The target is a glutamyl-tRNA amidotransferase from an unclassified Candidatus Omnitrophota bacterium, or possibly one domain of that protein. The site is largely helical, mixing exposed hydrophobic side chains with serines and charged residues. The binder is a helical minibinder of 80 residues. All structures here are computed models, and all binding outcomes are predictions drawn from them, not measurements.

Target: MMLEEKILNDYKNAMKDKDTLKSSTLSFLRAELMNLAIEKRKKVLEDIDVIIVIKKQIKQHQDSIEQFAKGNRQDLADKEARELRILKSYLPTELPAEEIKKIIEEAITVTGAAGPKDMGRVMKEANAQIAGRADGKLVSDLVKERLSKSAS

Starting binder: SKIKLIIRFYDDVKAKTGDADLARIAMKVYRTAVTQGMTLERAKAQLREVAKAGGFNSPEDQRKVRDAIEILEKYFEYIQ

Predicted structure:
Amino acid sequence: MMLEEKILNDYKNAMKDKDTLKSSTLSFLRAELMNLAIEKRKKVLEDIDVIIVIKKQIKQHQDSIEQFAKGNRQDLADKEARELRILKSYLPTELPAEEIKKIIEEAITVTGAAGPKDMGRVMKEANAQIAGRADGKLVSDLVKERLSKSAS
Amino acid sequence: SKIKLIIRFYDDVKAKTGDADLARIAMKVYRTAVTQGMTLERAKAQLREVAKAGGFNSPEDQRKVRDAIEILEKYFEYIQ
């Protein structure tokens, strides 16, 4: 089942169950997914597109939690944290660091990378295999670190 | 500051409607309007849509939604 379809089904079930927190959280998410689909001129979003939007909304919730805590409103921060947990439940299990490193080694082999100037080719290959199961900055840091050690 | 204004909006909606879940829904709409820019009519439409999705569909819920929209209208003046 595609991730967009799972989100739609969970939204419908949250409505039926009168789970207001979940249905409103998913309604905001679905609204942004619909806007992205129009922007990309797609009838159905790929899972990677959906994951990107979910990660964007997670970042927005993390920012709100910090702001509400600074505003001495931990009650609102706690509500934001509950919505954040709902959004995180749709992310794939992140790859452990050893699996990410293995993918990076394979990407270096396939691309024939020898050093830092090959960063773009390695990143393109590695990200295709990772498919959103790792933080982009973590991947780029690991590739950069590995290419600086190119004695292997 | 923007965060104090957003918090006041939430508190006013909660006080008027007696409904913390609706107040939070309305607050998310207002926060978007404050931070990203949105017409009043678009904000009102979004509040109605998300409230409907959140299960606020009984006659009593519809009155709460109207009250939340009235407060949204008043608070929109602080954006302009």

## Variant 1: Q36N

Binder Q36, in helix 2, grazes target Q60. Introduced into the binder, Q36N leaves predicted affinity about the same. The shorter amide still grazes Q60, suggesting that this contact contributes little.

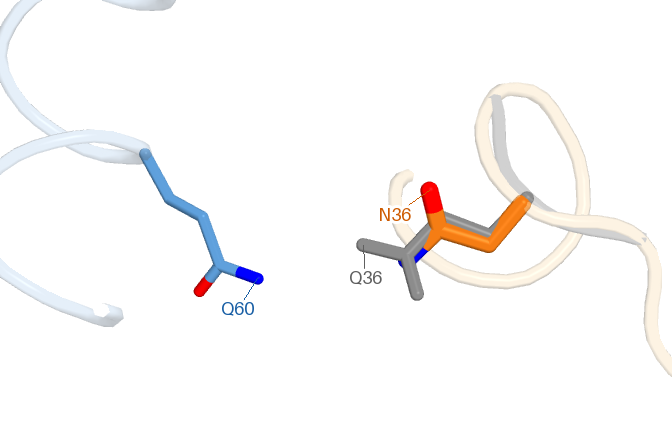
Q36N near target Q60, with the old binder laid onto the new pose, the old side chain gray, the new orange and target residues blue. Here and below, any dashes link polar atoms that lie close in one sampled model; the text follows the consensus of the predictions, so the two can differ.

## Variant 2: Q36N and K52M

Q36N is now paired with a substitution at helix 3's K52, which brushes target M15. Versus the starting design, this variant is probably an equally good binder. N36 lightly touches target E32, K56 and Q60, and M52 has no steady partner. Both positions appear peripheral.

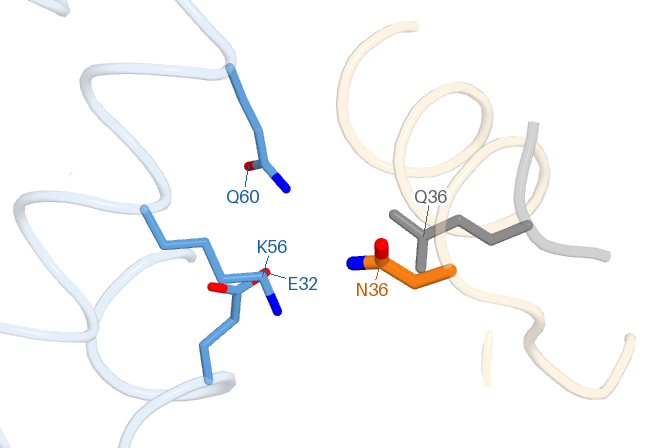
Q36N with target E32, K56 and Q60.

## Variant 3: V50T

Binder V50, in helix 3, rests against target S24 and F28. Bearing V50T, the binder is predicted to bind with essentially unchanged strength. Threonine keeps S24 but loses F28, and its valine-like size may explain the tolerance.

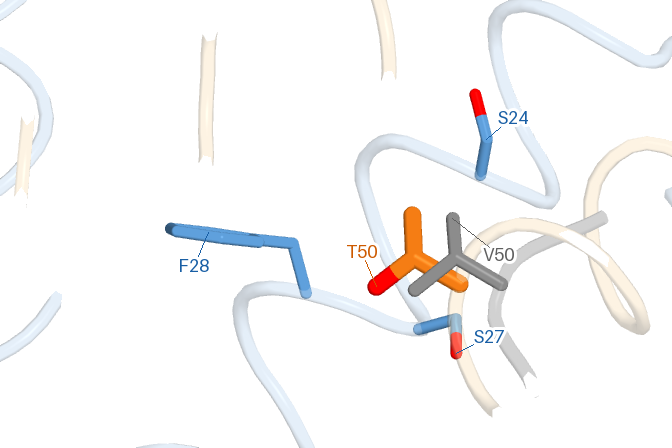
V50T with target S24, S27 and F28.

## Variant 4: R31V and G54K

Binder R31, in helix 2, hydrogen-bonds to target S64 and forms a salt bridge with E80. G54, in helix 3, skims target T20 and S23. Together, the substitutions severely compromise predicted affinity. No reliable pose emerges. Valine cannot make arginine's polar bonds and lysine may crowd the target, but their effects cannot be separated.

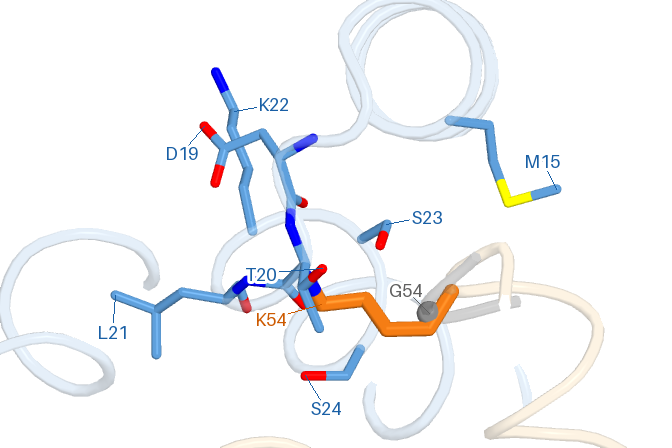
G54K near target T20, S23 and S24, with the variant laid onto the earlier design's pose.

## Variant 5: A53T and F56H

Binder A53, in helix 3, lies against target Y11 and makes a backbone hydrogen bond to S23, while loop residue F56 has no steady partner. The variant probably binds as well as the starting design. T53 makes a backbone hydrogen bond with target Y11 and also bonds to S27, perhaps offsetting the lost contacts. H56 stays unengaged.

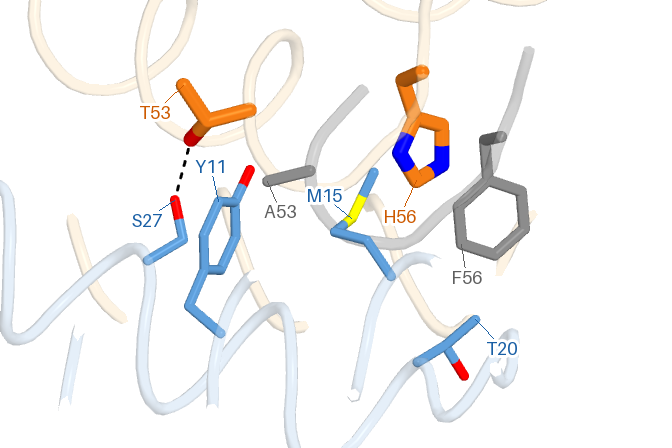
A53T and F56H with target Y11, M15, T20 and S27.

## Variant 6: I7E and R31Y

Binder I7, in helix 1, contacts target F68 and R73, and R31 bonds to S64 and E80. Bearing both substitutions, the binder has about the same predicted strength. E7 keeps isoleucine's partners and adds target L76. Y31 gives up the salt bridge but still hydrogen-bonds to S64, which may be the more useful interaction.

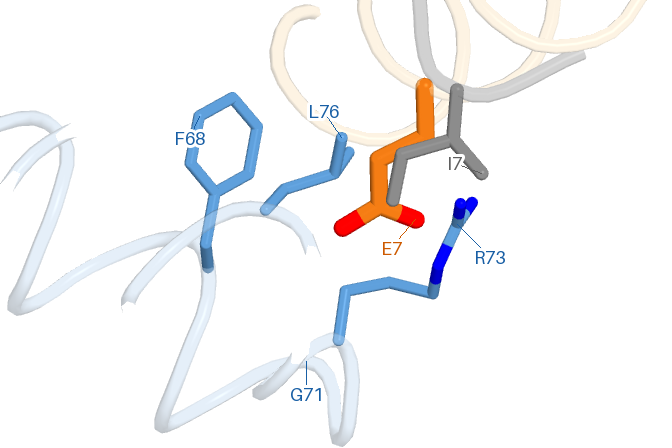
I7E with target F68, G71, R73 and L76.

## Variant 7: G55N and I71L

Neither binder G55, in a loop, nor I71, in helix 4, steadily touches the target. Introduced together, the substitutions improve predicted affinity, and both are carried forward. N55 now leans on target K18, while L71 makes no steady contact. The added loop contact is a plausible cause, though an indirect effect of L71 remains possible.

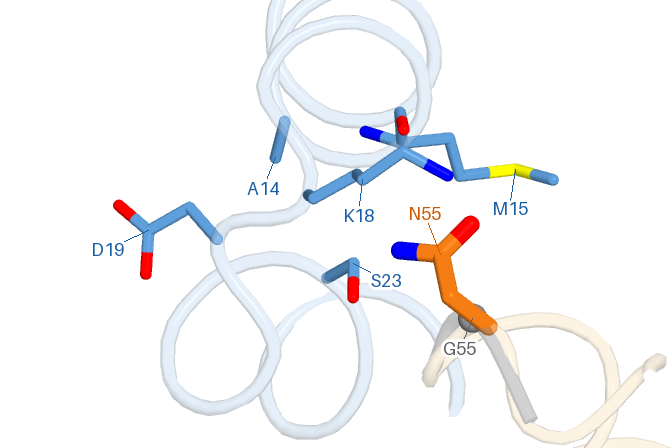
G55N with target M15, K18 and S23.

## Variant 8: D11Y

Binder D11, in helix 1, forms a salt bridge with target R73. Versus the best design so far, D11Y is probably a much weaker binder. The model finds no trustworthy pose. A bulky neutral ring replaces the carboxylate, suggesting that the charge pair helps anchor this helix.

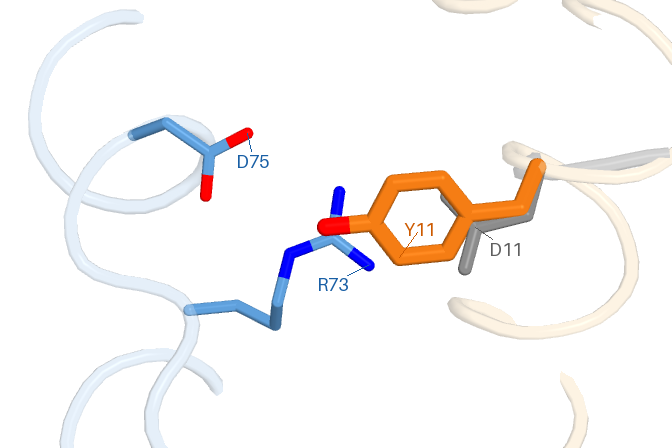
D11Y near target R73 and D75, with the variant laid onto the earlier design's pose.

## Variant 9: I3V, D11T and A53M

Binder I3, in helix 1, contacts target Q67 and F68, D11 pairs with R73, and A53 meets Y11 and S23. With these substitutions, the binder is predicted to bind far less strongly. V3 loses F68, T11 only grazes R73, and M53 reaches target R30, A31 and M34. Helix 2 sheds several contacts, hinting at a shifted fit that cannot be traced to one substitution.

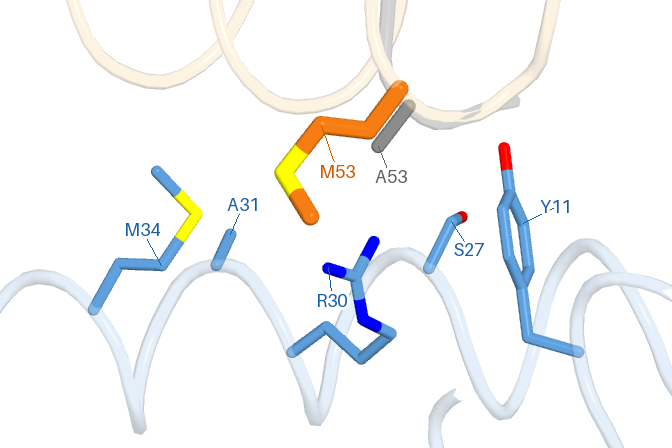
A53M with target Y11, R30, A31 and M34, the old binder laid onto the new pose.

## Variant 10: R31S, E49S and V50I

Binder R31 bonds to target S64, helix 3's E49 has no steady partner, and V50 contacts S24, S27 and F28. Together, the substitutions lower predicted affinity. Neither serine engages the target, and I50 loses S24. Too little reach at binder position 31 or extra bulk at 50 could be responsible.

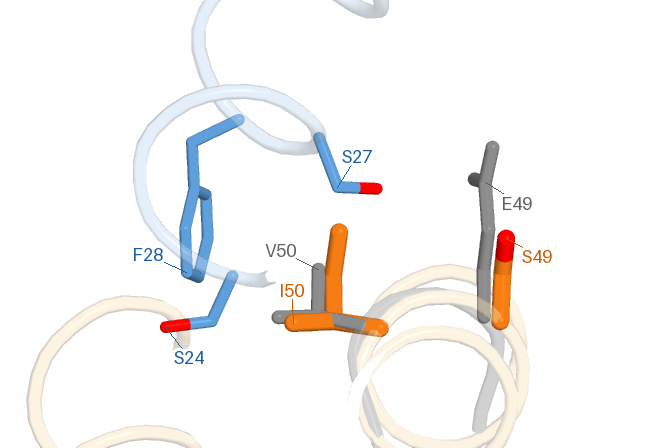
V50I and E49S with target S24, S27 and F28.

## Variant 11: M27F

Binder M27, in helix 2, sits against target F68. Versus the best design so far, M27F is probably a far weaker binder. The ring still meets F68, while binder D21 loses target T20 and Q36 gains a hydrogen bond to K56. These contacts hardly explain the drop, though a rigid ring may fit less well than flexible methionine.

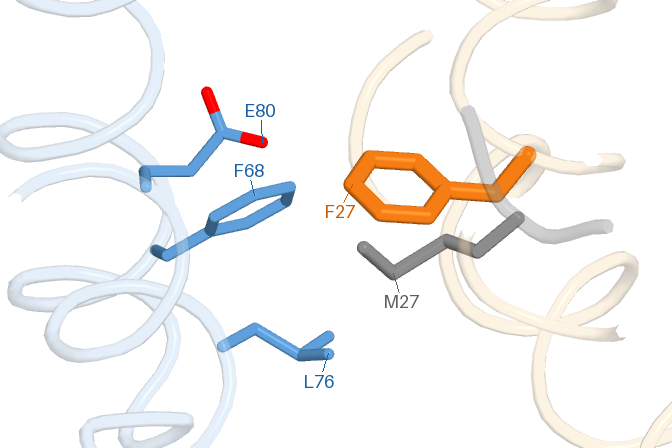
M27F with target F68, L76 and E80.

## Variant 12: G54A

Binder G54 makes a backbone hydrogen bond to target T20. Bearing G54A, the binder is expected to bind about as strongly. Alanine trades that bond for light contact with target T20, S23 and S24, so there seems to be room for a methyl group.

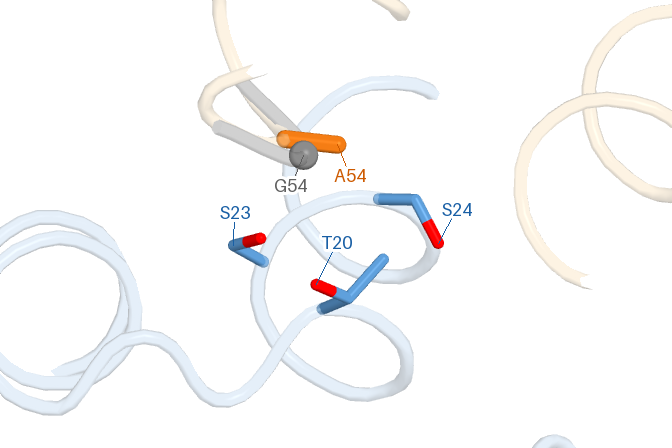
G54A with target T20, S23 and S24.

## Variant 13: K28Q

Binder K28, in helix 2, contacts target F28 and forms a salt bridge with E83. Introduced into the binder, K28Q improves predicted affinity and is carried forward. Glutamine keeps F28 without the bridge. Binder I7 gains target L76, and R24 gains a hydrogen bond to S24 while releasing K79. With R24 already paired to E83, lysine's charge may have been redundant.

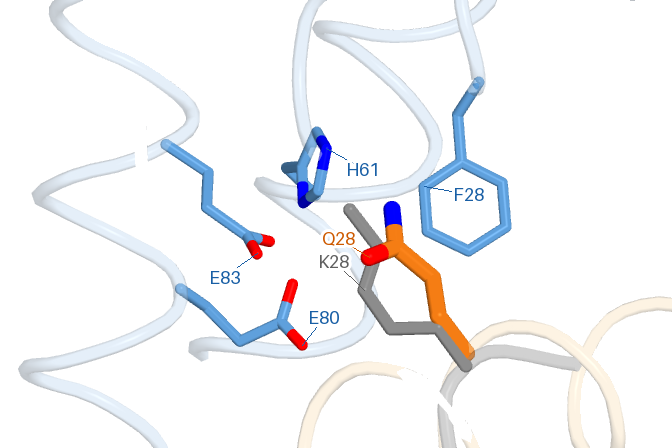
K28Q with target F28, H61, E80 and E83.

## Variant 14: R31S and N55D

Binder R31 hydrogen-bonds to target S64, and N55 rests on K18. Versus the best design so far, this variant is probably much the weaker binder. D55 forms a salt bridge with K18, but S31 only skims S64, and binder V29, V50 and G54 lose contacts. The new charge pair apparently cannot make up for a looser fit elsewhere.

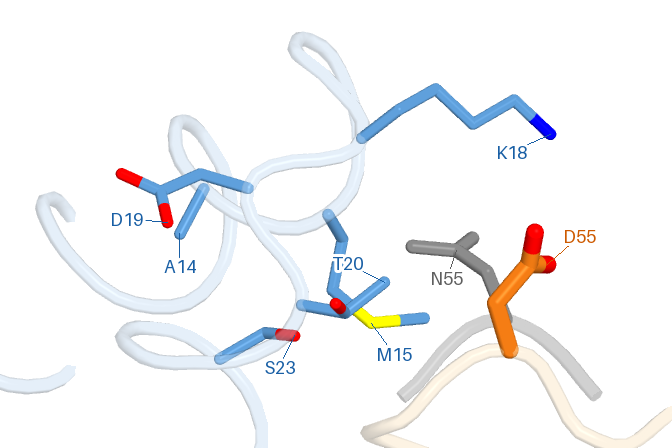
N55D with target M15, K18, D19 and T20.

## Variant 15: A53V

Binder A53 touches target Y11 and bonds through its backbone to S23. Bearing A53V, the binder is predicted to bind less strongly. Valine keeps both contacts and adds target M15, so lost contacts are not the explanation. Since similarly sized threonine was tolerated alongside F56H, added bulk here may need a compensating hydrogen bond.

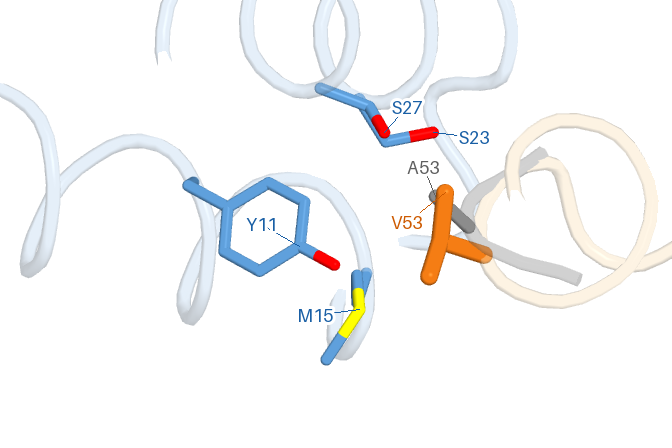
A53V with target Y11, M15, S23 and S27.

## Variant 16: D11T, R42M and F56L

Binder D11 pairs with target R73, helix 3's R42 brushes N35, and F56 brushes T20. Together, the substitutions sharply reduce predicted affinity. T11 only grazes R73, M42 still brushes N35, and L56 has no steady partner. The lost salt bridge is the likeliest cause, in line with the other substitutions at D11, but it is not isolated here.

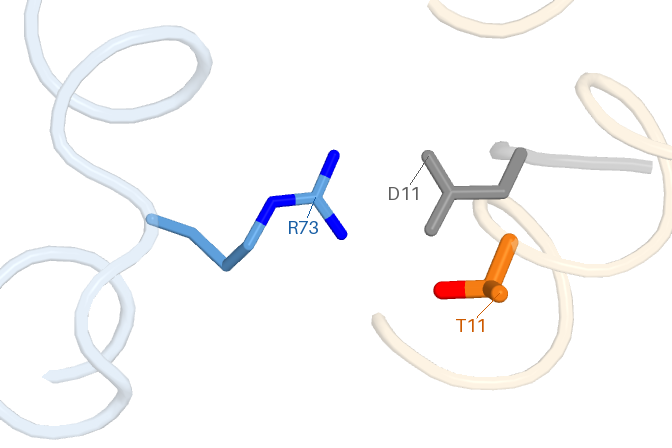
D11T with target R73.

## Variant 17: R24Y, R31K and G54A

Binder R24, in helix 2, contacts target L21, hydrogen-bonds to S24 and forms a salt bridge with E83. R31 bonds to target S64, and G54's backbone to T20. Versus the best design so far, this variant is probably the stronger binder, and all its substitutions are carried forward.

Y24 spreads across target L21, L76, K79 and E83, hydrogen-bonding to E83 and the backbone of E80. K31 keeps S64 and forms a salt bridge with E80, while A54 touches the target only lightly. Nearby, binder D21 pairs with target K79 and Q28 bonds to E80. Because G54A alone was neutral, the gain probably comes from tyrosine, lysine or both.

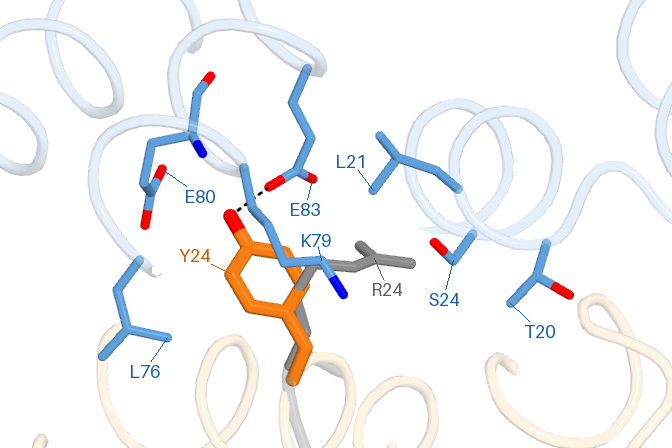
R24Y with target L21, L76, K79, E80 and E83.

## Variant 18: I3Q and K31N

Binder I3 contacts target Q67 and F68, and K31 bonds to S64 and E80. Bearing both substitutions, the binder is predicted to bind less strongly. Q3 loses F68, and N31 drops the salt bridge and merely brushes S64. Either the lost hydrophobic packing or the shorter polar reach could account for this.

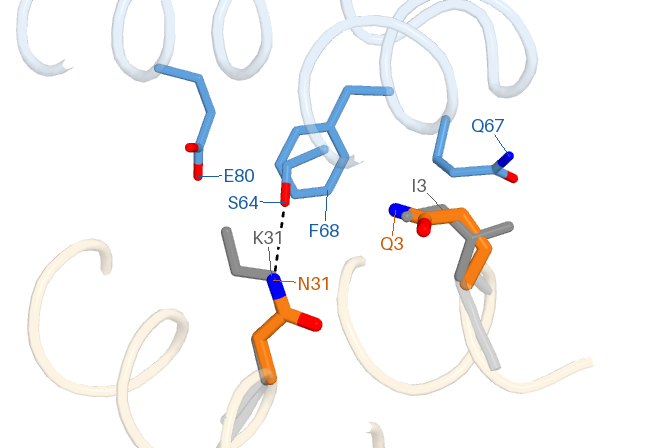
I3Q and K31N with target S64, Q67, F68 and E80.

## Variant 19: I25T, V50L and A53F

Binder I25, in helix 2, contacts target S24, V50 meets S24, S27 and F28, and A53 meets Y11 and S23. Together, the substitutions greatly weaken predicted affinity. T25 only grazes S24, L50 keeps just F28, and F53 loses the S23 bond. The larger side chains may hold helix 3 away from the target, though I25T could also contribute.

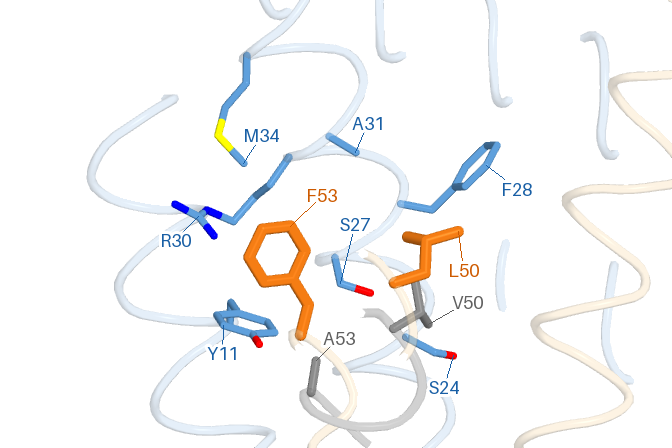
A53F and V50L with target Y11, S24, S27 and F28.

## What the predictions favor

The best design overall is variant 17, which carries R24Y, K28Q, R31K, G54A, G55N and I71L and is predicted to bind far more strongly than the starting design.

Final binder: SKIKLIIRFYDDVKAKTGDADLAYIAMQVYKTAVTQGMTLERAKAQLREVAKAANFNSPEDQRKVRDAIELLEKYFEYIQ

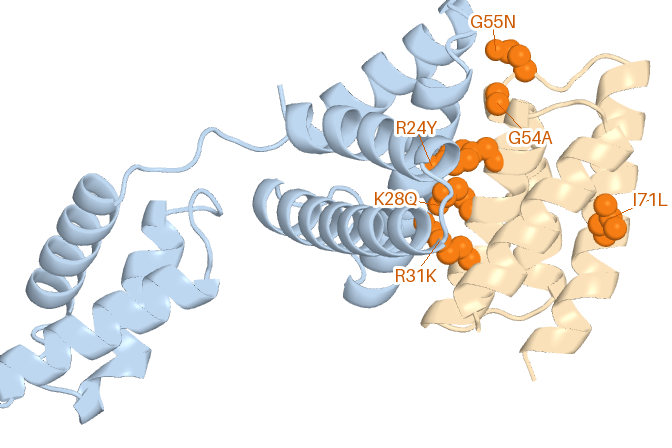
The final complex, with the target pale blue, the binder pale orange and side chains that differ from the start as orange spheres.

The predictions favor hydrophobic cover for target F68 and L76, supplied by binder I3, I6, I7, Y10 and M27, beside an acidic residue at binder position 11 facing target R73. On helix 2, they favor a tyrosine at 24 that both packs and hydrogen-bonds, a neutral glutamine at 28, and a side chain at 31 that can hydrogen-bond to target S64, with lysine also reaching E80. Against target Y11 and the S23 to F28 stretch, compact residues suit binder positions 50, 53 and 54, and N55 bonds to the backbone of target M15.

They disfavor removing the binder's charge at 11, placing phenylalanine at 27, or adding nonpolar bulk at 53. Short side chains at 31 and larger ones at 50 also look unfavorable, although both were tested only alongside other substitutions.